Reading a nanobody interface on COP9 signalosome subunit 8

How does a nanobody grip a surface that is partly greasy and partly charged? The helical site on our target, COP9 signalosome complex subunit 8, mixes hydrophobic patches with acids, bases and amides. A binder has to cover nonpolar surface while finding partners for the polar groups it shields from water.

Nothing here is measured: all structures and outcomes are computed predictions.

Target sequence: MVSSNIEKLAEDLEKQELEAQNGIASPQVYEQLLAIYLYENDLCNAKYLWKRIPASVKSSTPELNNIWAVAQHMWKRDFPGIYKALNAVTWSDGVANIMKQVQDRVRNRSVDLIAQAYSSITLDTVSAMTGLPPDICATACVERGWQVEADTRMVHPVRPTPQTSGQTSSEDQLYKLTDFVSFLEN

Starting nanobody: QVQLVESGGGMVQPGGSLRLSCAASGFHSGDLKMSWVRRAPGKGPEWVSDIYTEPGYTYYADSVKGRFTISRDNAKNTLYLQMNSLKPEDTALYYCVKHDLVDSRRLKSWGQGTQVTVSS

Predicted complex (target, then binder):
């Protein structure tokens, strides 16, 4: 699997679906495409895909339904439910790499939400929204420059810069390069 | 504080191999992702490869896929890059990078780099 070229893979899978005999692609095509839409946070396309997958494929493909359960939690913005659904399943080789990246990107968005929406938040709530144990979250909050009150277990996020991250599949590489340039010039 | 020390660079002929190492100290069990990044002479930085801490999923830039292998020894807190079939275009300063604990988009710590030179 070409893990660094998600857009190309999605195009190939969409072509395979379009060219499928009787309009029914293999279960693997549907699983990978659904997972890629979750990776891209394209929940509209995920929903449209789910509506067009034949009922016979859904009933015979438990992993496809497990991916859809993740999608449903993402649609609700139920962060604890997302992590629970992701971790309840041992993913097949065909989707495991993609689903790990879905978890990573969901956590990135939850951190942005915390920073943007809260002047104060309990450490337990940060833990639930990031899917990380509270002691790791406390460490991460301090490393980000957020104040953590040990006696109350309250976290005081620092408001983010005006730029938002709702970007495409190449977003991760862009941030790496931007940070690297900043590192070299400082 | 995290400290990252790269080693294993050197001069090698085209087609040759090198194995880079990155010794990490101050590394926490919650650290989720590490990377190799390189900077060729006169060029900007280029991402090479990622590895997650657990499970150890790996990702590669197209320019190195099939030739380079990233790996990690979690017990020794050491990151490796096995570089085979080296080309002159691989000549660069190679950095080991640790990502932020909760925001993998941010590159938190960098080593000083190890030079790789591929020339006949």
């Amino acid at each position: 699997m070409v893990s660094s070229n998600i857009e190309k893979l999605a195009e190939d899978l969409e072509k395979q679906e379009l060219e499928a005999q009787n309009g029914i692609a293999s279960p693997q095509v549907y699983e990978q495409l659904l997972a890629i839409y979750l990776y891209e946070n394209d929940l509209c396309n995920a929903k449209y895909l789910w509506k067009r997958i034949p009922a016979s494929v859904k009933s015979s493909t438990p992993e496809l339904n497990n991916i859809w359960a993740v999608a449903q939690h993402m649609w609700k913005r139920d962060f604890p439910g997302i992590y629970k659904a992701l971790n309840a399943v041992t993913w097949s080789d065909g989707v495991a790499n993609i689903m790990k990246q879905v978890q990573d990107r969901v956590r990135n968005r939850s951190v942005d939400l915390i920073a943007q929406a809260y002047s104060s938040i309990t450490l337990d709530t940060v833990s639930a929204m990031t899917g990380l144990p509270p002691d790791i979250c406390a460490t991460a909050c301090v490393e980000r420059g957020w104040q953590v009150e040990a006696d109350t277990r309250m976290v005081h996020p620092v408001r983010p810069t005006p730029q938002t991250s709702g970007q495409t599949s190449s977003e991760d590489q862009l941030y790496k390069l931007t940070d690297f340039v900043s590192f070299l010039e400082n | 504080q995290v400290q990252l020390v790269e080693s294993g660079g050197g001069m090698v002929q085209p087609g040759g191999s090198l194995r880079l190492s990155c010794a990490a100290s101050g590394f926490h069990s919650g650290d989720l992702k590490m990377s190799w990044v390189r900077r060729a002479p006169g060029k900007g930085p280029e991402w090479v490869s990622d590895i997650y801490t657990e499970p150890g999923y790996t990702y590669y830039a197209d320019s190195v896929k099939g030739r380079f292998t990233i790996s990690r020894d979690n017990a020794k807190n050491t990151l490796y890059l096995q570089m085979n079939s080296l080309k002159p275009e691989d000549t660069a300063l190679y950095y080991c990078v640790k990502h932020d604990l909760v925001d993998s988009r941010r590159l938190k710590s960098w080593g000083q780099g190890t030079q790789v030179t591929v020339s006949s």

Each mutant is built from, and compared with, the best design so far, called the reference. The starting nanobody is the first reference.

1. Does R105N hurt or help binding? Prediction: It hurts, so the reference stays. In the binder's CDR3 loop, R105 lies against target N108 and Y175 and forms a salt bridge with target D112. Asparagine is shorter and neutral, so losing that bridge is a plausible cause, although the mutant cannot be placed reliably on the target.

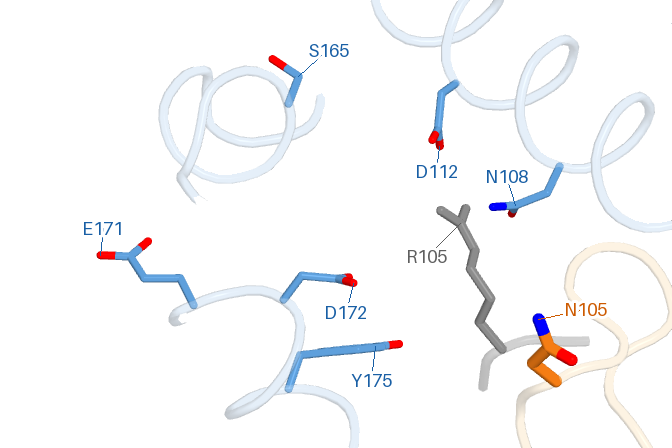
R105N, with the old side chain in gray, the new one in orange, and target residues including N108, D112 and Y175 in blue. In every panel, a dashed line is a polar contact in that particular model; a bond that most other predictions lack is treated as absent in the text.

2. What would you expect R105K to do to binding strength? Prediction: Probably weaken it greatly, and the mutation is dropped. Lysine keeps the positive charge, yet no dependable binding mode emerges. The contact with target D112 may need arginine's reach and its flat, hydrogen-bonding guanidinium group.

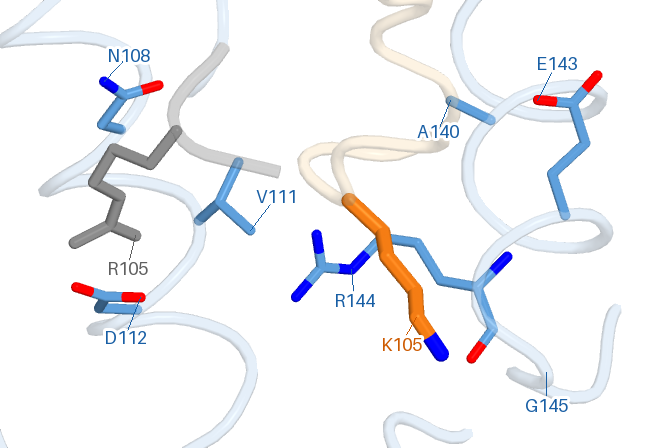
R105K laid onto the reference pose, near target N108, D112 and R144.

3. Does R106K give the target a stronger partner? Prediction: No, a roughly equivalent one, so the binder keeps R106. This CDR3 arginine sits close to target R144, positive beside positive. Lysine has the same neighbor and the same charge, which probably explains why little changes.

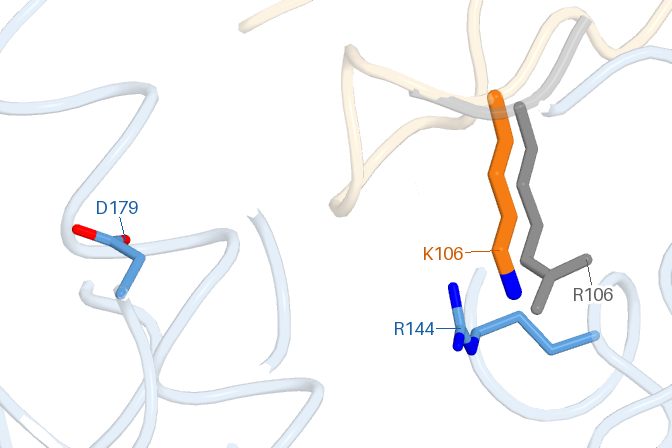
R106K beside target R144 and D179.

4. Following S104G, how does the binder compare with the reference? Prediction: It binds far worse and is set aside. S104 in CDR3 hydrogen-bonds to target D104 and N108, and its backbone also bonds to N108. The mutant's position is uncertain, but glycine removes the hydroxyl and may also loosen the loop.

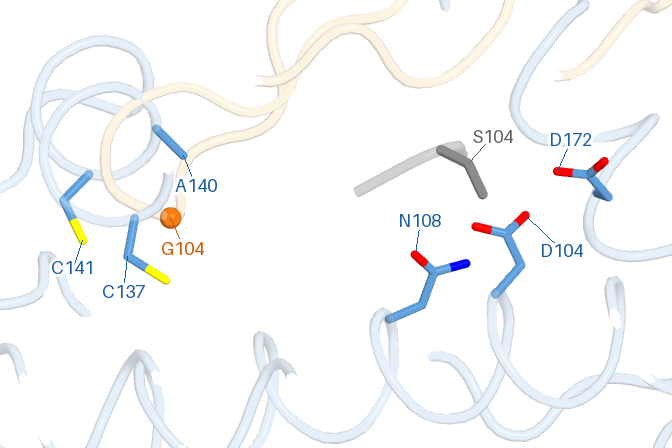
S104G laid onto the reference pose, near target D104 and N108.

5. How would you describe the impact of Y57L/S104Y/K108H on binding? Prediction: Strongly negative, most likely, and none is kept. In the reference, Y57 of CDR2 rests on target A96, N97 and K100, while in CDR3, S104 makes its hydrogen bonds and K108 bonds to the backbone of target E143. The mutant has no trustworthy contacts to compare. Tyrosine may crowd the serine's site, but the three effects cannot be separated.

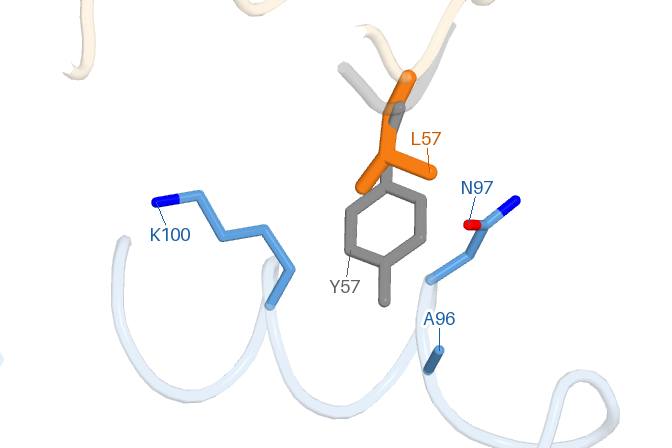
Y57L from the triple mutant, with target A96, N97 and K100.

6. Does Y57I alone help or hurt binding? Prediction: It hurts, and the reference stands. Isoleucine replaces the ring lying along target A96, N97 and K100 with a smaller, branched group. The binder may miss that packing in this sequence background, though the modelled complex is too uncertain to show it.

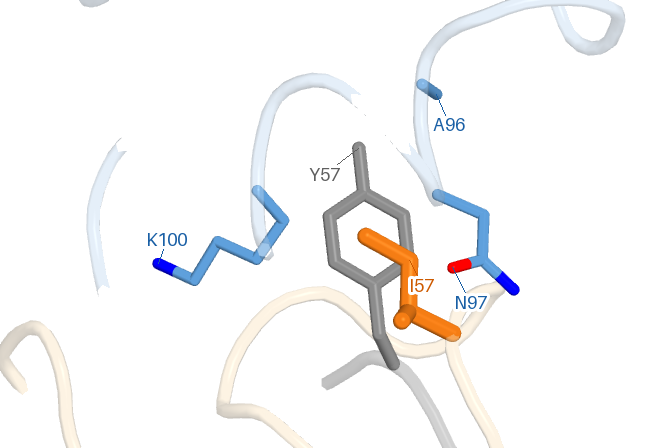
Y57I with target A96, N97 and K100.

7. What, if anything, should D50L do to binding strength? Prediction: Probably weaken it, so aspartate stays. D50 in CDR2 forms a salt bridge with target K176. Leucine is similar in shape but uncharged, and may leave that lysine without a partner. Its own contacts remain unresolved.

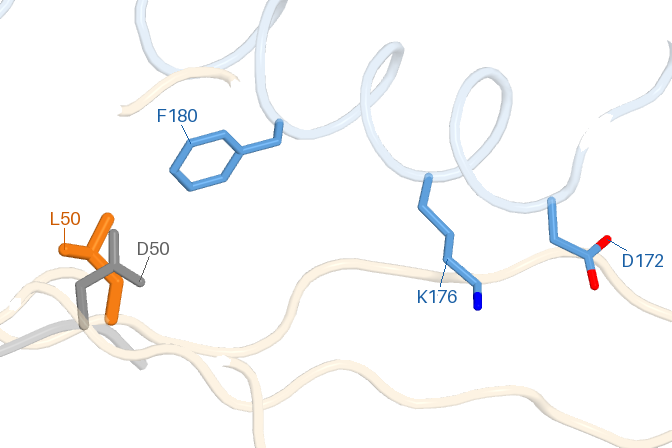
D50L near target D172, K176 and F180.

8. Does R105L make a stronger partner than the reference? Prediction: No, a much weaker one, which is discarded. Leucine offers nonpolar surface but cannot pair with target D112, and the mutant finds no convincing fit. Together with the asparagine and lysine results, this suggests that the site needs both the charge and the shape of arginine.

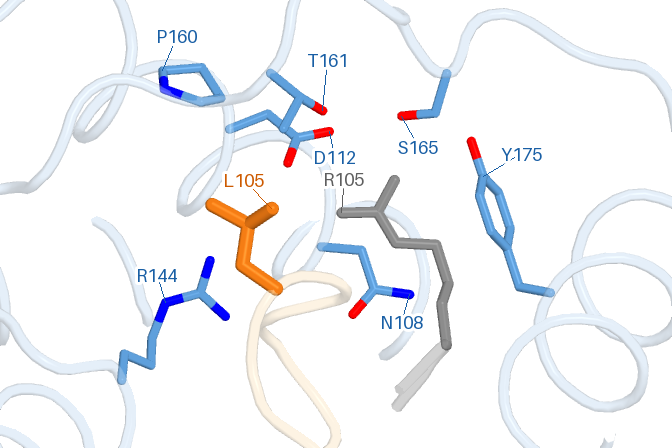
R105L laid onto the reference pose, near target N108, D112 and Y175.

9. With S104V, how does binding compare with the reference? Prediction: It is worse, so serine remains. Valine is fairly small, but its side chain cannot hydrogen-bond to target D104 or N108. The missing hydroxyl is a likely cause, although there is no reliable placement to confirm it.

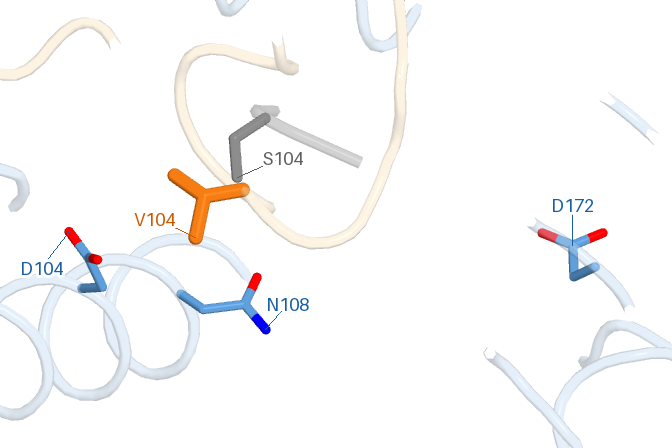
S104V with target D104, N108 and D172.

10. What impact does Y52T/R105K/L107F have on binding? Prediction: A large negative one, most likely, and all three are dropped. In the reference, Y52 of CDR2 lies against target K100 and D104 and hydrogen-bonds to the latter. L107 of CDR3 touches target K176 and bonds through its backbone to target D179. The new contacts are unclear. R105K is very damaging alone, so we learn little about its companions.

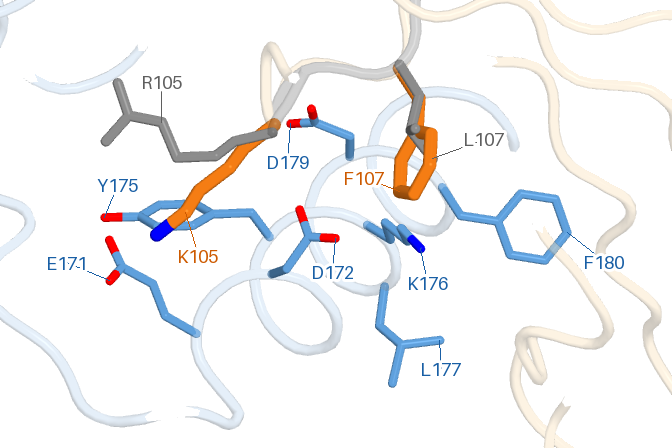
R105K/L107F laid onto the reference pose, near target Y175, K176, D179 and F180.

11. Does R106I hurt or help binding? Prediction: It helps, and this mutant becomes the reference. Where arginine put a positive charge beside target R144, isoleucine only grazes that residue. Binder T58 also gains a backbone hydrogen bond to target N97. Since lysine made little difference here, relief of charge repulsion is the likeliest explanation.

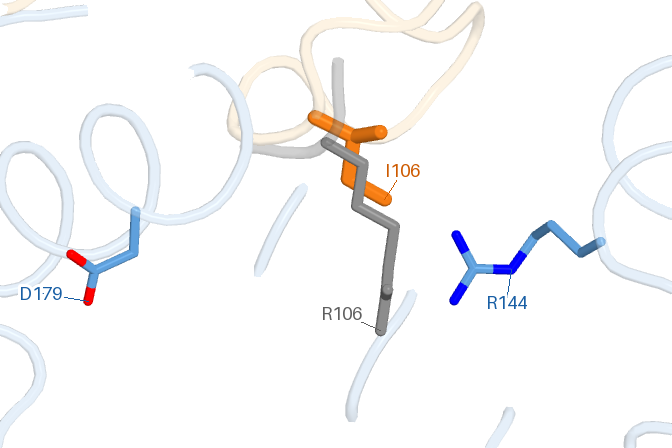
R106I beside target R144 and D179.

12. What would you expect of S104H for binding strength? Prediction: Probably a large loss, leaving the reference unchanged. Histidine can form hydrogen bonds, but its ring probably cannot reproduce serine's close fit with target D104 and N108. As with glycine and valine, no well-defined complex results.

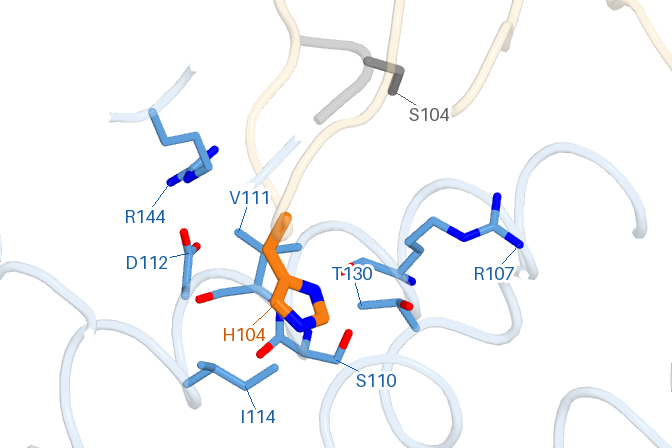
S104H laid onto the reference pose, near target R107, V111 and D112.

13. Following H28T/S29T/V102I, how does the binder compare with the reference? Prediction: It binds better, and all three carry forward. In CDR1, T28 gives up the histidine's contact with target T139, while T29 brushes target I136 just as serine did. In CDR3, I102 keeps valine's contacts with target V111, L132 and A140 and also reaches T130 and R144. Binder D31 gains a hydrogen bond to target Q103. Fuller packing by I102 is a reasonable explanation, but no mutant isolates it.

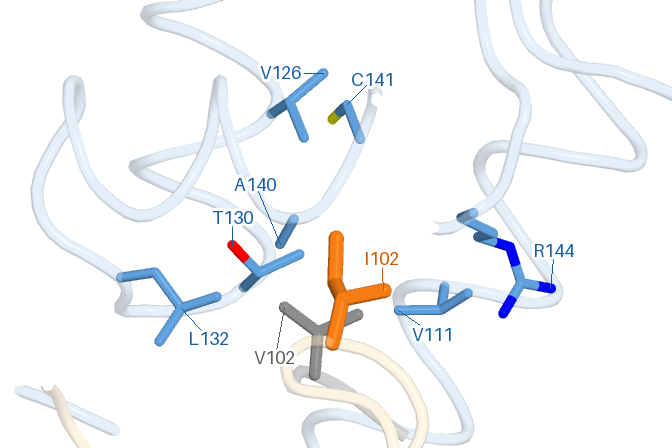
V102I from the triple mutant, among target V111, T130, L132, A140 and R144.

14. Does I102T give the target a stronger partner? Prediction: No, a far weaker one, so isoleucine stays. Threonine is smaller and brings a hydroxyl to the largely nonpolar patch around target V111, L132 and A140. The mutant cannot be positioned with confidence, but the loss suggests that this patch needs hydrophobic cover.

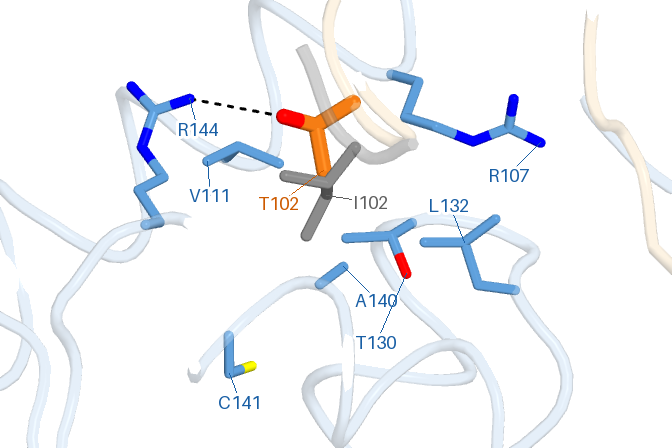
I102T among target V111, T130, L132 and A140.

15. How would you describe the impact of Y57I on the current reference? Prediction: Positive for binding, most likely, and it is kept. I57 touches target A96 and K100 but gives up tyrosine's contact with N97. Binder R39 now meets target L184, binder Y52 bonds to target Q101, and binder E54 trades its backbone hydrogen bond to target K100 for packing. The same mutation was unfavorable in mutant 6, so its effect appears to depend on the changes adopted since. The local contacts do not explain the reversal.

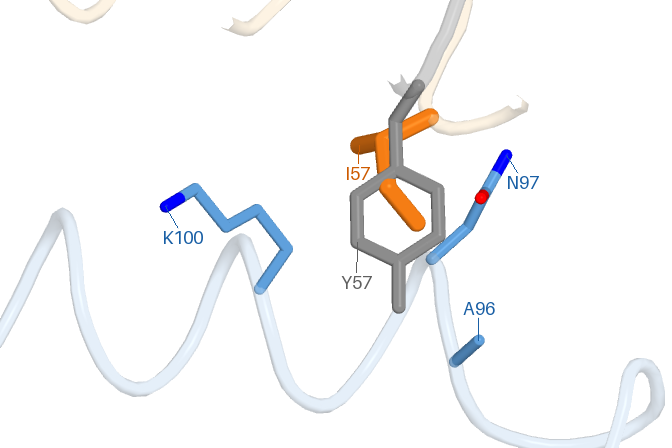
Y57I in this background, with target A96, N97 and K100.

16. Does P55S help or hurt binding? Prediction: It helps, giving a new reference. P55 in CDR2 has no lasting target contact, and serine only skims target K100. Binder E54 loses its packing and salt bridge with that lysine, and binder I57 leaves target A96. These contacts do not account for the gain, though removing proline may let the loop relax.

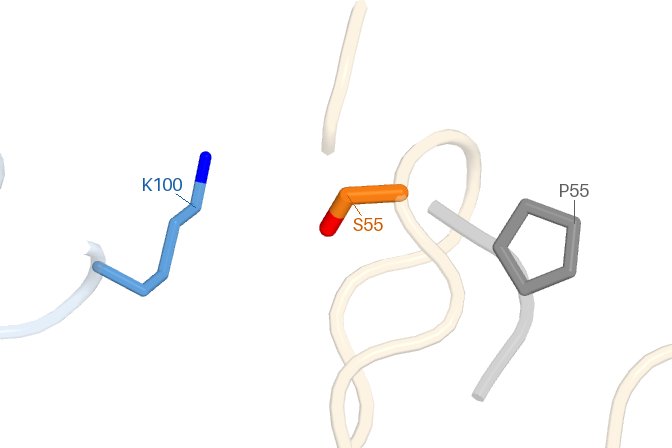
P55S near target K100, with the previous binder laid onto the new pose.

The best design overall carries H28T/S29T/P55S/Y57I/V102I/R106I. It is predicted to bind far better than the starting nanobody, and its interface is modelled with confidence.

Final sequence: QVQLVESGGGMVQPGGSLRLSCAASGFTTGDLKMSWVRRAPGKGPEWVSDIYTESGITYYADSVKGRFTISRDNAKNTLYLQMNSLKPEDTALYYCVKHDLIDSRILKSWGQGTQVTVSS

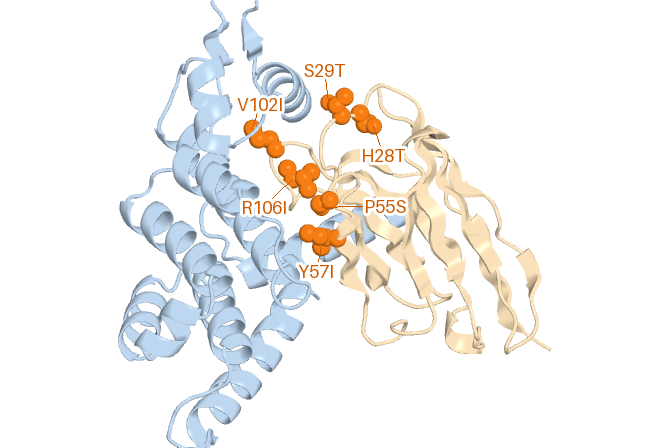
The whole final complex, with the target in pale blue, the binder in pale orange and the side chains changed from the start as orange spheres.

What does this target want from a binder? The predictions favor a CDR3 with a small hydrogen-bonding serine at 104 facing target N108, an arginine at 105 paired with target D112, and a hydrophobic side chain such as isoleucine at 102, against target V111, T130 and L132. Near target R144, they favor an uncharged isoleucine at 106, while binder D103 supplies a salt bridge.

In CDR2, the favored design sets Y52, I57 and Y59 along the target helix from N97 to D104, with serine preferred to proline at 55. Framework residues V37, P45, Y95 and W110 cover target F180, though no mutant tests them.

The predictions argue against a positive charge at binder position 106, a polar threonine at 102, and every replacement tried for S104 or R105, even lysine for arginine. They also disfavor leucine at 50 in the starting background, although the D50 salt bridge is absent from the final model. Position 57 has no fixed preference, so judge it again whenever the rest of the binder changes.